Student: I have two sequences here, a target and a small binder, and I'd like to know what makes the binder better. What is the target?

Tutor: It is a truncated xylanase from Pseudomonadota, perhaps one domain of the full protein. Xylanases cut xylan, a plant cell-wall sugar polymer.
Target sequence: MKKPLSMLRALTCAMAVLVAGQAAAQTVTITPTQTYQTVRGFGGMNGAGWINDLTPAQVDLAYGSGTGQIGLSILRMRIDPSSSGWATQVPTATRVHALGGLVFATPWTPPAYMKSNNSLVNGGKLLTNYYGAYTQHLLDFANYMSGKGAPLYAISLQNEPDWHPDYESADWSGSDFVNYLAGGTSGAATG
Starting binder, 63 residues: MTNFKKLIDLVIKAAKLGVPQYFRDDDGKLVVVPDAEWMDDGSALFYMITEDGEEDYFRVDFN

The predicted pose of the binder on its target:
């Protein structure tokens, strides 16, 4: 099966400009040209159990569109590797969604037992035999948030995939991403 | 829609939202996924550009 290379080439002019600017600006700031000044920092993920969550008044100031309010449009959330931590995201996400904001989420790590190093921290890779279970884990979070009134608009697959600090992290190479995304199309991984 | 297709849809939306998914390839080069889309045949196409400006893509088929 041949890939439609001609279609890709027709689209790449605008994308090449985007990537060149972002790649030169460093990994942590691979900034889409449109966006990171509208999401006040990844500190605004805010409370993901690591710093204090926003109060309702702070959410209104940040995401409201009235006089003196900032009018941010996008909230980023952490996907806790344990479902026992998922409730932490709900109050802020639900309020942002009610104000018309888009909420999206990303994991810092799979659950430890799915990883090569059996750890939430210091990197480690998602094991291929857990690809299906990891897909279900991510969708369980999305379904949980929808049930709480804050449906996810999007999921980014991995926070800082090239960094393995002593906090929650996981290592993803390009081949890891391709294998994971392609592996879900096998009959065993549908679902 | 299969669970995996549901996840792919959310990942495509992240790319279109302008939330960068990035990674390092085997040579350590930064690669960004600036866009992704559903194709007419039901496959998903993910565009990739390296820090050197090299352009590529991969396709996920749901046969």
């Amino acid at each position: 099966m041949k890939k439609p290379l001609s279609m890709l080439r027709a689209l790449t002019c605008a994308m090449a400009v985007l990537v060149a600017g972002q790649a030169a600006a460093q990994t942590v700031t691979i900034t889409p040209t449109q966006t990171y000044q509208t999401v006040r920092g990844f500190g605004g993920m805010n409370g993901a159990g690591w710093i204090n969550d926003l109060t309702p008044a702070q959410v209104d100031l940040a995401y409201g569109s009235g006089t003196g309010q900032i009018g941010l449009s996008i909230l980023r959330m952490r996907i806790d590797p344990s479902s026992s931590g998922w409730a932490t995201q709900v109050p802020t996400a639900t309020r942002v969604h009610a104000l018309g904001g888009l909420v999206f989420a990303t994991p810092w790590t799979p659950p430890a037992y799915m990883k090569s190093n059996n750890s939430l921290v210091n990197g480690g890779k998602l094991l291929t035999n857990y690809y299906g279970a990891y897909t279900q884990h991510l969708l369980d979070f999305a379904n949980y948030m929808s049930g709480k009134g804050a449906p996810l608009y999007a999921i980014s697959l991995q926070n800082e995939p090239d960094w393995h600090p002593d906090y929650e992290s996981a290592d993803w190479s390009g081949s890891d991403f391709v294998n994971y995304l392609a592996g879900g199309t096998s009959g065993a991984a549908t679902g | 829609m299969t669970n995996f297709k549901k996840l792919i849809d959310l990942v495509i939306k992240a790319a279109k939202l302008g939330v960068p998914q990035y990674f390092r390839d085997d040579d350590g080069k930064l690669v960004v996924v600036p866009d992704a889309e559903w194709m007419d045949d039901g496959s998903a196409l993910f565009y990739m550009i390296t820090e050197d400006g090299e352009e590529d893509y991969f396709r996920v088929d749901f046969n």

Student: What does the site look like?

Tutor: It is mostly greasy. Target helices offer Leu138, Leu139, Phe177, Val178, Tyr180 and Leu181, and the strand residues Phe104 and Ile155 lie nearby. Polar spots include Gln136 and Asp162. The binder covers this with its first helix, containing Phe4, Leu7, Leu10, Val11, Ala14 and Leu17, and with strand residues such as Phe23 and Arg24. Each judgement about binding here comes from a computed interface score, and the structures are models too; nothing is measured.

Student: Let's go step by step, always against the best design so far, the template. First, methionine in place of Asn3, proline in place of Leu10 and methionine in place of Lys13, all in helix 1. Statement: these mutations would impair recognition of the target. True?

Tutor: True, recognition is predicted to be heavily impaired, so the template stays. In it, Asn3 hydrogen-bonds to the target's Gln136, Leu10 rests on Ala154 and Ile155 and pairs backbone to backbone with Ile155, and Lys13 lies along Tyr153 and Ala154. The variant has no reliable modelled pose, so its contacts can't be read. Proline disrupts helices and is a likely suspect, but the three mutations aren't separated.

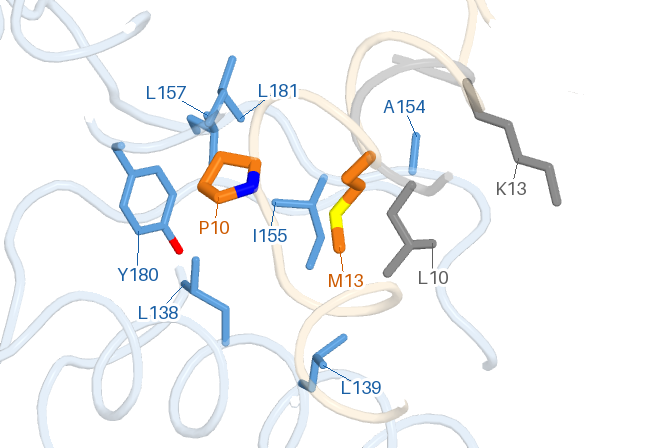
Leucine 10 to proline and lysine 13 to methionine, with old side chains gray, new ones orange and target residues including Ala154, Ile155 and Leu157 blue. Here and below, any dashes link polar atoms that lie close in one sampled model; only those that persist from model to model count as bonds in the text.

Student: Next, isoleucine in place of Val19, in the loop after helix 1, and proline in place of Phe62, near the C-terminus. What are they likely to do to binding?

Tutor: Likely enhance it, the model says, so both mutations enter the template. Residue 19 touches the target's Phe104 before and after, and residue 62 touches nothing either way. The pose shifts: Val33 and Phe58 now reach the target's Phe177, while Tyr57 leaves Lys3. The extra greasy contact may help, but credit can't be divided between the two.

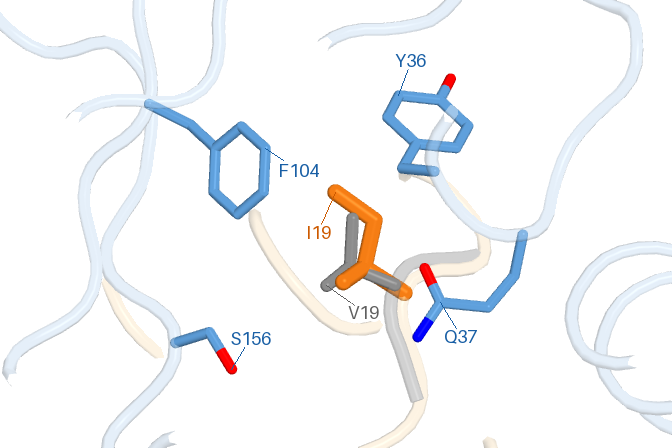
Valine 19 to isoleucine, near the target's Phe104 and Ser156.

Student: Now glutamine in place of Asn3 and methionine in place of Arg24, in strand 1. Is this variant worse at predicted binding than the running best?

Tutor: Yes, much worse by prediction, and the template is kept. Arg24 forms a salt bridge with the target's Asp162, and its backbone bonds to that of Gly174. Methionine has no charge to offer Asp162, which may be the cost. Still, Asn3 changes too, and the variant's pose is too uncertain to show which contacts survive.

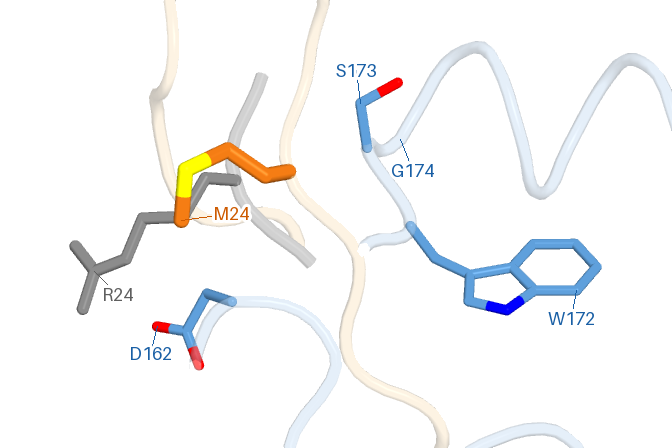
Arginine 24 to methionine, beside the target's Asp162, Trp172, Ser173 and Gly174.

Student: Then phenylalanine in place of Leu10 and alanine in place of Gly53, in strand 4. Evaluate the effect on the binder's predicted affinity for the target.

Tutor: Predicted affinity decreases sharply; the template doesn't change. Gly53 has no contact with the target, whereas Leu10 sits against Ala154 and Ile155. A bulkier phenylalanine may not fit there, though no trustworthy pose confirms it, and the glycine change could matter within the binder itself.

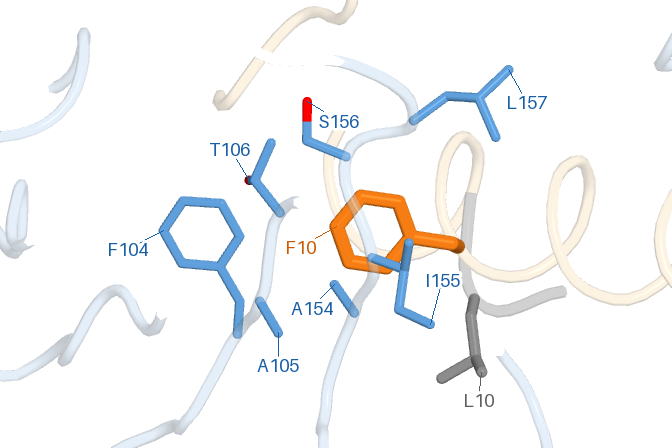
Leucine 10 to phenylalanine, near the target's Phe104, Ala154, Ile155 and Leu157.

Student: A single mutation this time: isoleucine in place of Phe4, early in helix 1. Statement: it would impair recognition of the target. True?

Tutor: Not true; recognition is predicted to improve, and Ile4 joins the template. Phe4 touches the target's Leu181, while Ile4 touches Thr185 in a shifted pose. Several neighbours lose contacts, among them Leu7 with Leu139 and Tyr22 with Asp162. The contact list therefore doesn't explain the gain. It says only that an aromatic ring isn't required here.

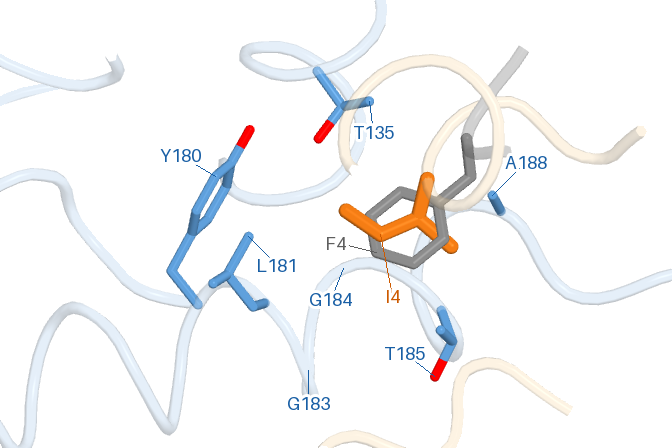
Phenylalanine 4 to isoleucine, near the target's Tyr180, Leu181 and Thr185.

Student: What about isoleucine in place of Phe23, in strand 1? What's that likely to do to binding?

Tutor: Likely diminish it, and by a lot in the prediction, so Phe23 stays. Phe23 lies against the target's Ser173, Gly174 and Phe177. Ile23 touches Gly71 instead, and Leu7 and Val11 both lose Leu157. With only one mutation, the loss belongs to it: the smaller, non-aromatic side chain probably can't cover the same surface.

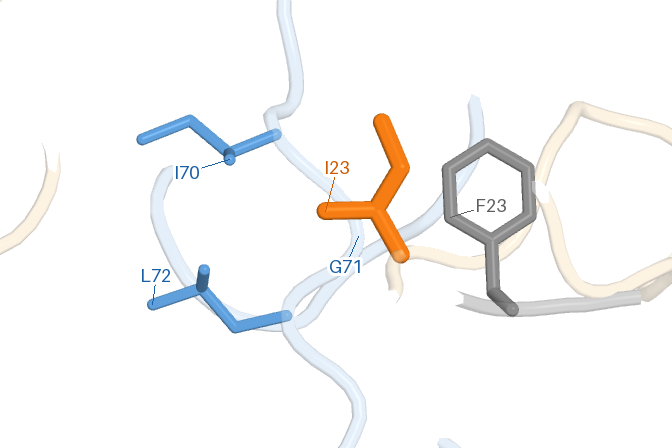
Phenylalanine 23 to isoleucine, near the target's Ile70, Gly71 and Leu72.

Student: Asparagine in place of Leu17, late in helix 1, with isoleucine in place of Asp52, in a loop. Is the variant worse at predicted binding than the running best?

Tutor: Yes, far worse in the prediction, and the template holds. Leu17 covers the target's Ile74 and Tyr153; Asn17 keeps only Tyr153. Residue 52 touches nothing before or after. Putting a polar side chain in a greasy spot is the likelier problem, though the pair isn't tested apart.

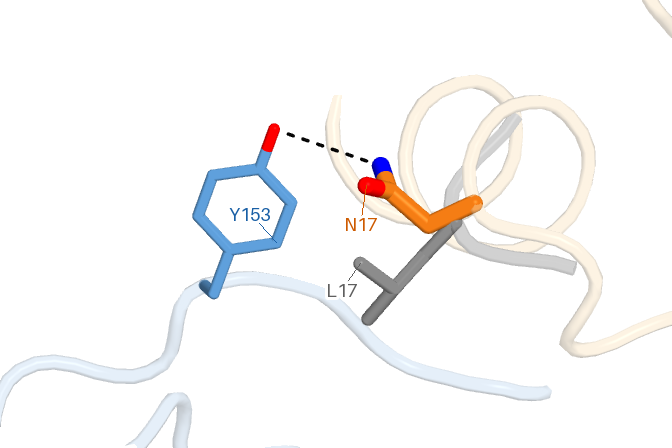
Leucine 17 to asparagine, beside the target's Tyr153.

Student: Glutamate in place of Val32, in strand 2. Evaluate the effect on predicted affinity.

Tutor: Predicted affinity decreases, so Val32 remains. Neither side chain has a steady contact with the target, and although the pose moves, the contacts don't explain the drop.

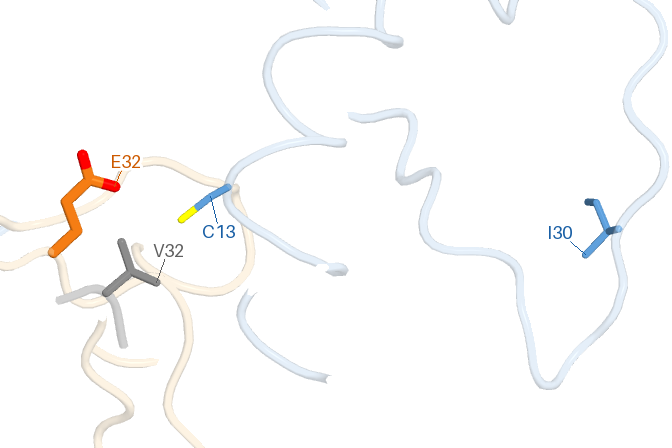
Valine 32 to glutamate, with the target's Cys13 and Ile30.

Student: Three together: arginine in place of Lys6, in helix 1, proline in place of Ile19, and arginine in place of Asp56, in strand 4. Statement: they would impair recognition of the target. True?

Tutor: Not true; predicted recognition stays steady, and with no gain the template is unchanged. Arg6 keeps the target's Leu139 and adds a hydrogen bond to Asn143. Pro19 loses Phe104, but Leu17 picks it up. Asp56 has only a marginal touch on Met1, which Arg56 lacks. Leu7 also gives up Ile155 and Leu157, so gains and losses may roughly cancel.

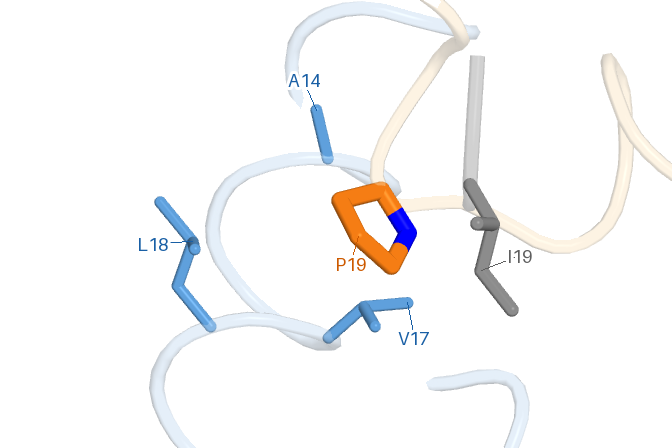
Isoleucine 19 to proline, with the target's Ala14, Val17 and Leu18.

Student: Threonine in place of Val11 and lysine in place of Ala14, both in helix 1. What are they likely to do to binding?

Tutor: Likely diminish it, with a large predicted drop; the template keeps both residues. Val11 sits on the target's Leu157, and Ala14 lightly meets Ala154, Ile155 and Ser156. Both replacements bring polarity, and lysine adds length and charge, a plausible misfit for this face. No dependable pose exists to say which does the harm.

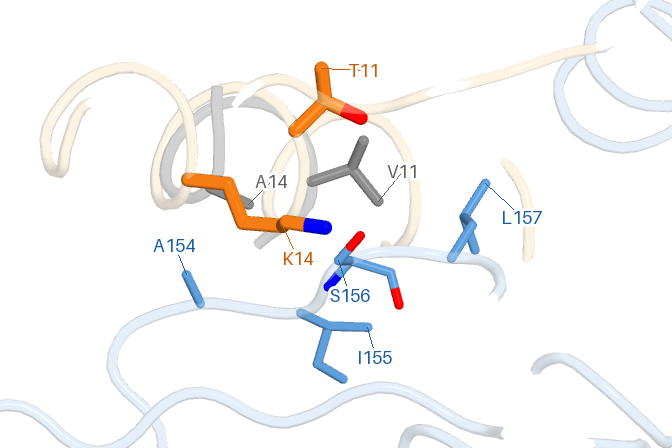
Valine 11 to threonine and alanine 14 to lysine, near the target's Ala154, Ile155, Ser156 and Leu157.

Student: Now isoleucine in place of Val11, lysine in place of Tyr22, in strand 1, and isoleucine in place of Pro34, in strand 2. Is this variant worse at predicted binding than the running best?

Tutor: No, it's better by prediction, and all three mutations enter the template. Ile11 keeps the target's Leu157 and adds Leu181. Ile34 gains Met7. Lys22 has only a faint hold on Pro161 and Asp162, where Tyr22 had a firm contact and a hydrogen bond. The added greasy contacts may outweigh that loss, but the three aren't separated.

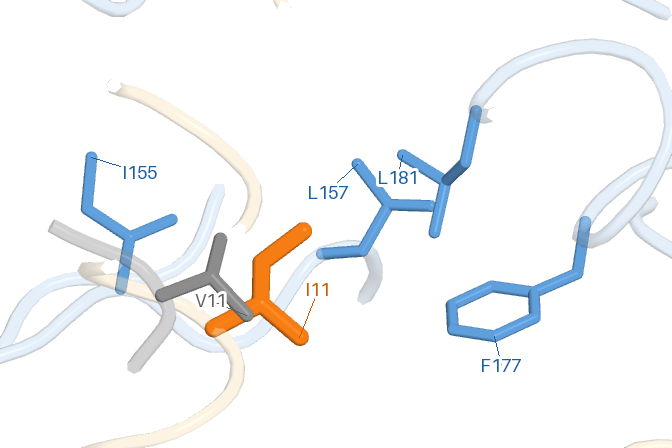
Valine 11 to isoleucine, near the target's Ile155, Leu157, Phe177 and Leu181.

Student: Phenylalanine in place of Leu7 and arginine in place of Lys13, both in helix 1. Evaluate the effect on predicted affinity.

Tutor: Predicted affinity decreases, and the template stands. Phe7 gains the target's Leu139 and Thr185 but loses Ile155. Arg13 keeps Tyr153 and Ala154, and its side chain bonds to the backbone of Tyr153. Elsewhere, Asn3 loses its bond to Gln136 and Ile4 leaves Tyr180 and Leu181. The larger ring at 7 may disturb that end of the helix, but either mutation could contribute.

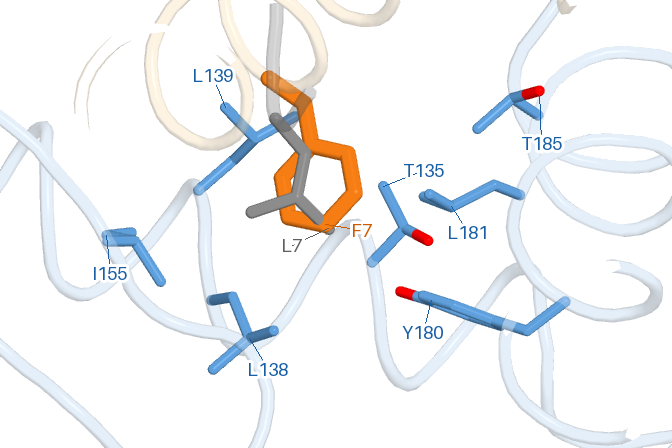
Leucine 7 to phenylalanine, near the target's Leu138, Leu139, Ile155 and Tyr180.

Student: Arginine in place of Phe46 and phenylalanine in place of Tyr47, both in strand 3, plus alanine in place of Glu55, in strand 4. Statement: they would impair recognition of the target. True?

Tutor: True, recognition is predicted to be badly impaired, so none is kept. Phe46 covers the target's Phe177 and Leu181; Arg46 touches nothing. Glu55 meets Lys3, an oppositely charged partner, and Ala55 doesn't. Residue 47 has no contact either way. Losing the greasy cover at 46 may weigh most, but the group isn't split.

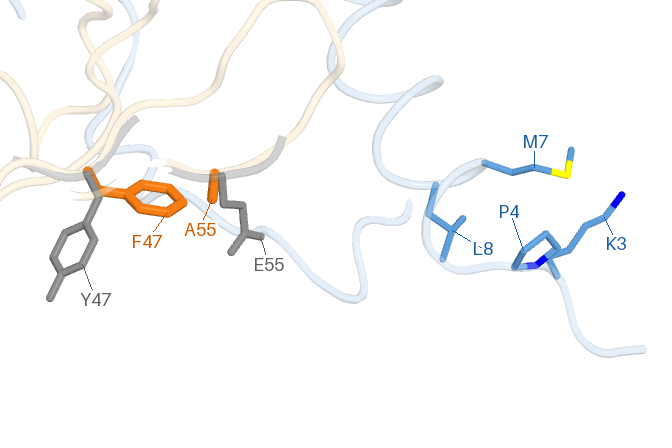
Tyrosine 47 to phenylalanine and glutamate 55 to alanine, near the target's Lys3, Pro4, Met7 and Leu8.

Student: Valine in place of Ala14, alone. What's it likely to do to binding?

Tutor: Likely diminish it, according to the prediction, and Ala14 stays. Val14 actually touches more of the target, adding Ala154 and Ile155 to Ser156. But the pose shifts, and Gln21's side chain loses its bond to the backbone of Leu157. The extra bulk may push the helix slightly off its seat.

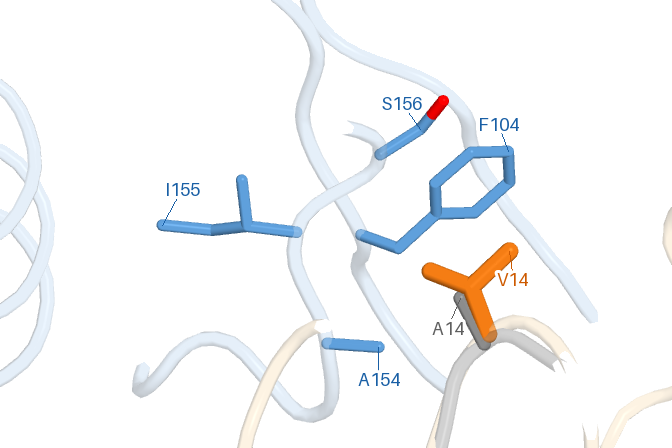
Alanine 14 to valine, near the target's Phe104, Ala154, Ile155 and Ser156.

Student: Leucine in place of Lys13, also alone. Is the variant worse at predicted binding than the running best?

Tutor: No, they're comparable in the prediction, and the template keeps Lys13. Leu13 still rests on the target's Tyr153 but gives up Ala154, and Phe23 loses Pro161. A positive charge at 13 doesn't seem essential.

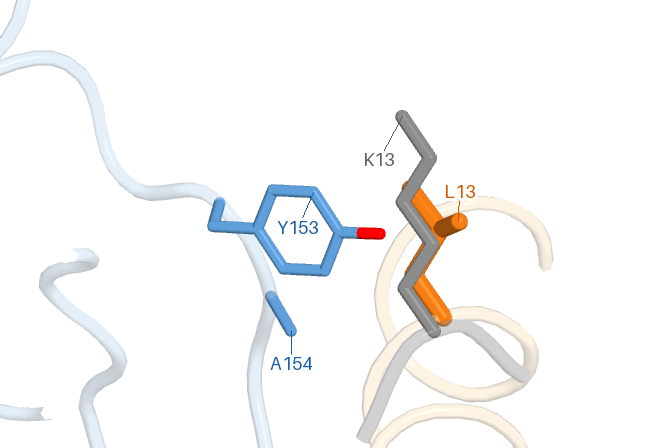
Lysine 13 to leucine, beside the target's Tyr153 and Ala154.

Student: Glutamate in place of Lys5, in helix 1, valine in place of Ile19, and phenylalanine in place of Met48, in strand 3. Evaluate the effect on predicted affinity.

Tutor: No discernible effect on predicted affinity, so the template is untouched. Residues 5 and 48 lack target contacts before and after, and Val19 still meets the target's Phe104, as Ile19 does.

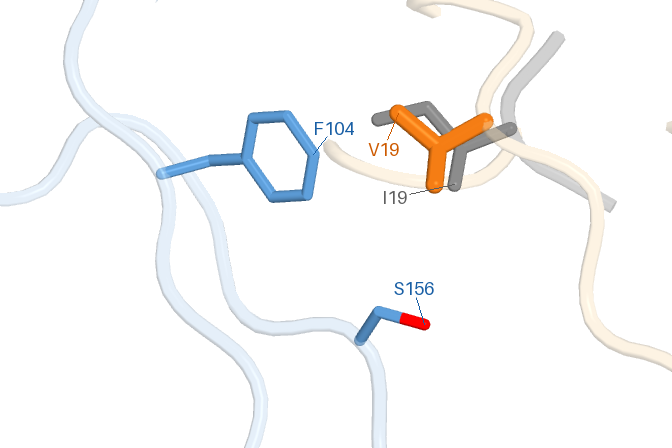
Isoleucine 19 to valine, near the target's Phe104 and Ser156.

Student: And valine in place of Ile34, in strand 2. Statement: it would impair recognition of the target. True?

Tutor: Not true; predicted recognition stays steady, and Ile34 is retained. Val34 loses the contact with the target's Met7, so that contact seems to contribute little.

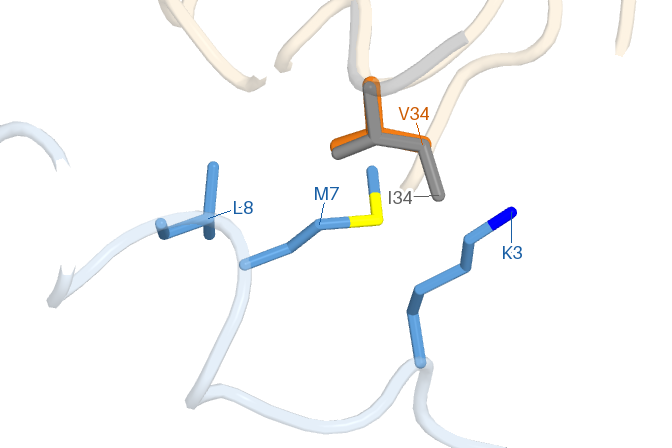
Isoleucine 34 to valine, near the target's Lys3, Met7 and Leu8.

Student: So which design comes out on top?

Tutor: The template with Ile4, Ile11, Ile19, Lys22, Ile34 and Pro62, predicted to be far better than the start.
Final binder: MTNIKKLIDLIIKAAKLGIPQKFRDDDGKLVVVIDAEWMDDGSALFYMITEDGEEDYFRVDPN

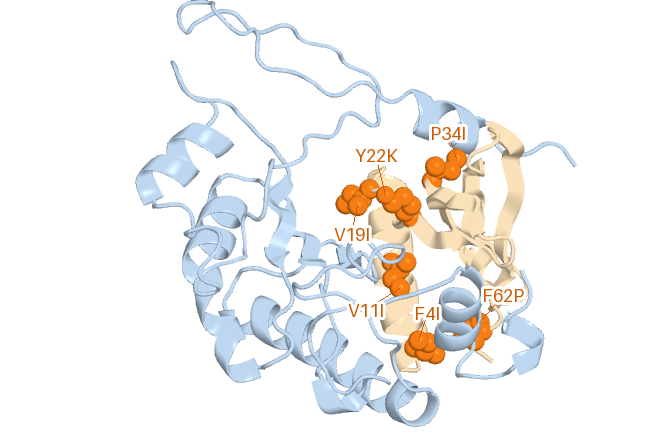
The whole final complex, with the target pale blue, the binder pale orange and the side chains that differ from the start shown as orange spheres.

Student: What does this target want from a binder?

Tutor: The predictions favor a greasy helix whose side chains fit closely. Ile4 beats phenylalanine on its own. Leucine is the safest choice at 7, 10 and 17, where every replacement tried accompanies a loss, though always alongside other mutations. Position 11 seems to suit a branched, greasy residue. Position 14 wants to stay small: valine alone hurts, and lysine fails in company.

On the strands, keep Phe23, whose swap to isoleucine is costly by itself. Phe46 and Arg24 look worth keeping, the latter for its charge facing the target's Asp162, but both were tested only in groups. Asn3 bonds to Gln136, yet its own importance is unresolved.

Positions 13, 19 and 34 are more forgiving: leucine at 13 and valine at 34 change little alone, and 19 tolerates valine or proline in mixed company. Avoid polar or oversized side chains against the greasy helix face, and don't assume residues off the interface are free: glutamate at 32 hurts without touching the target. Above all, more contacts don't guarantee a better prediction, as valine at 14 shows.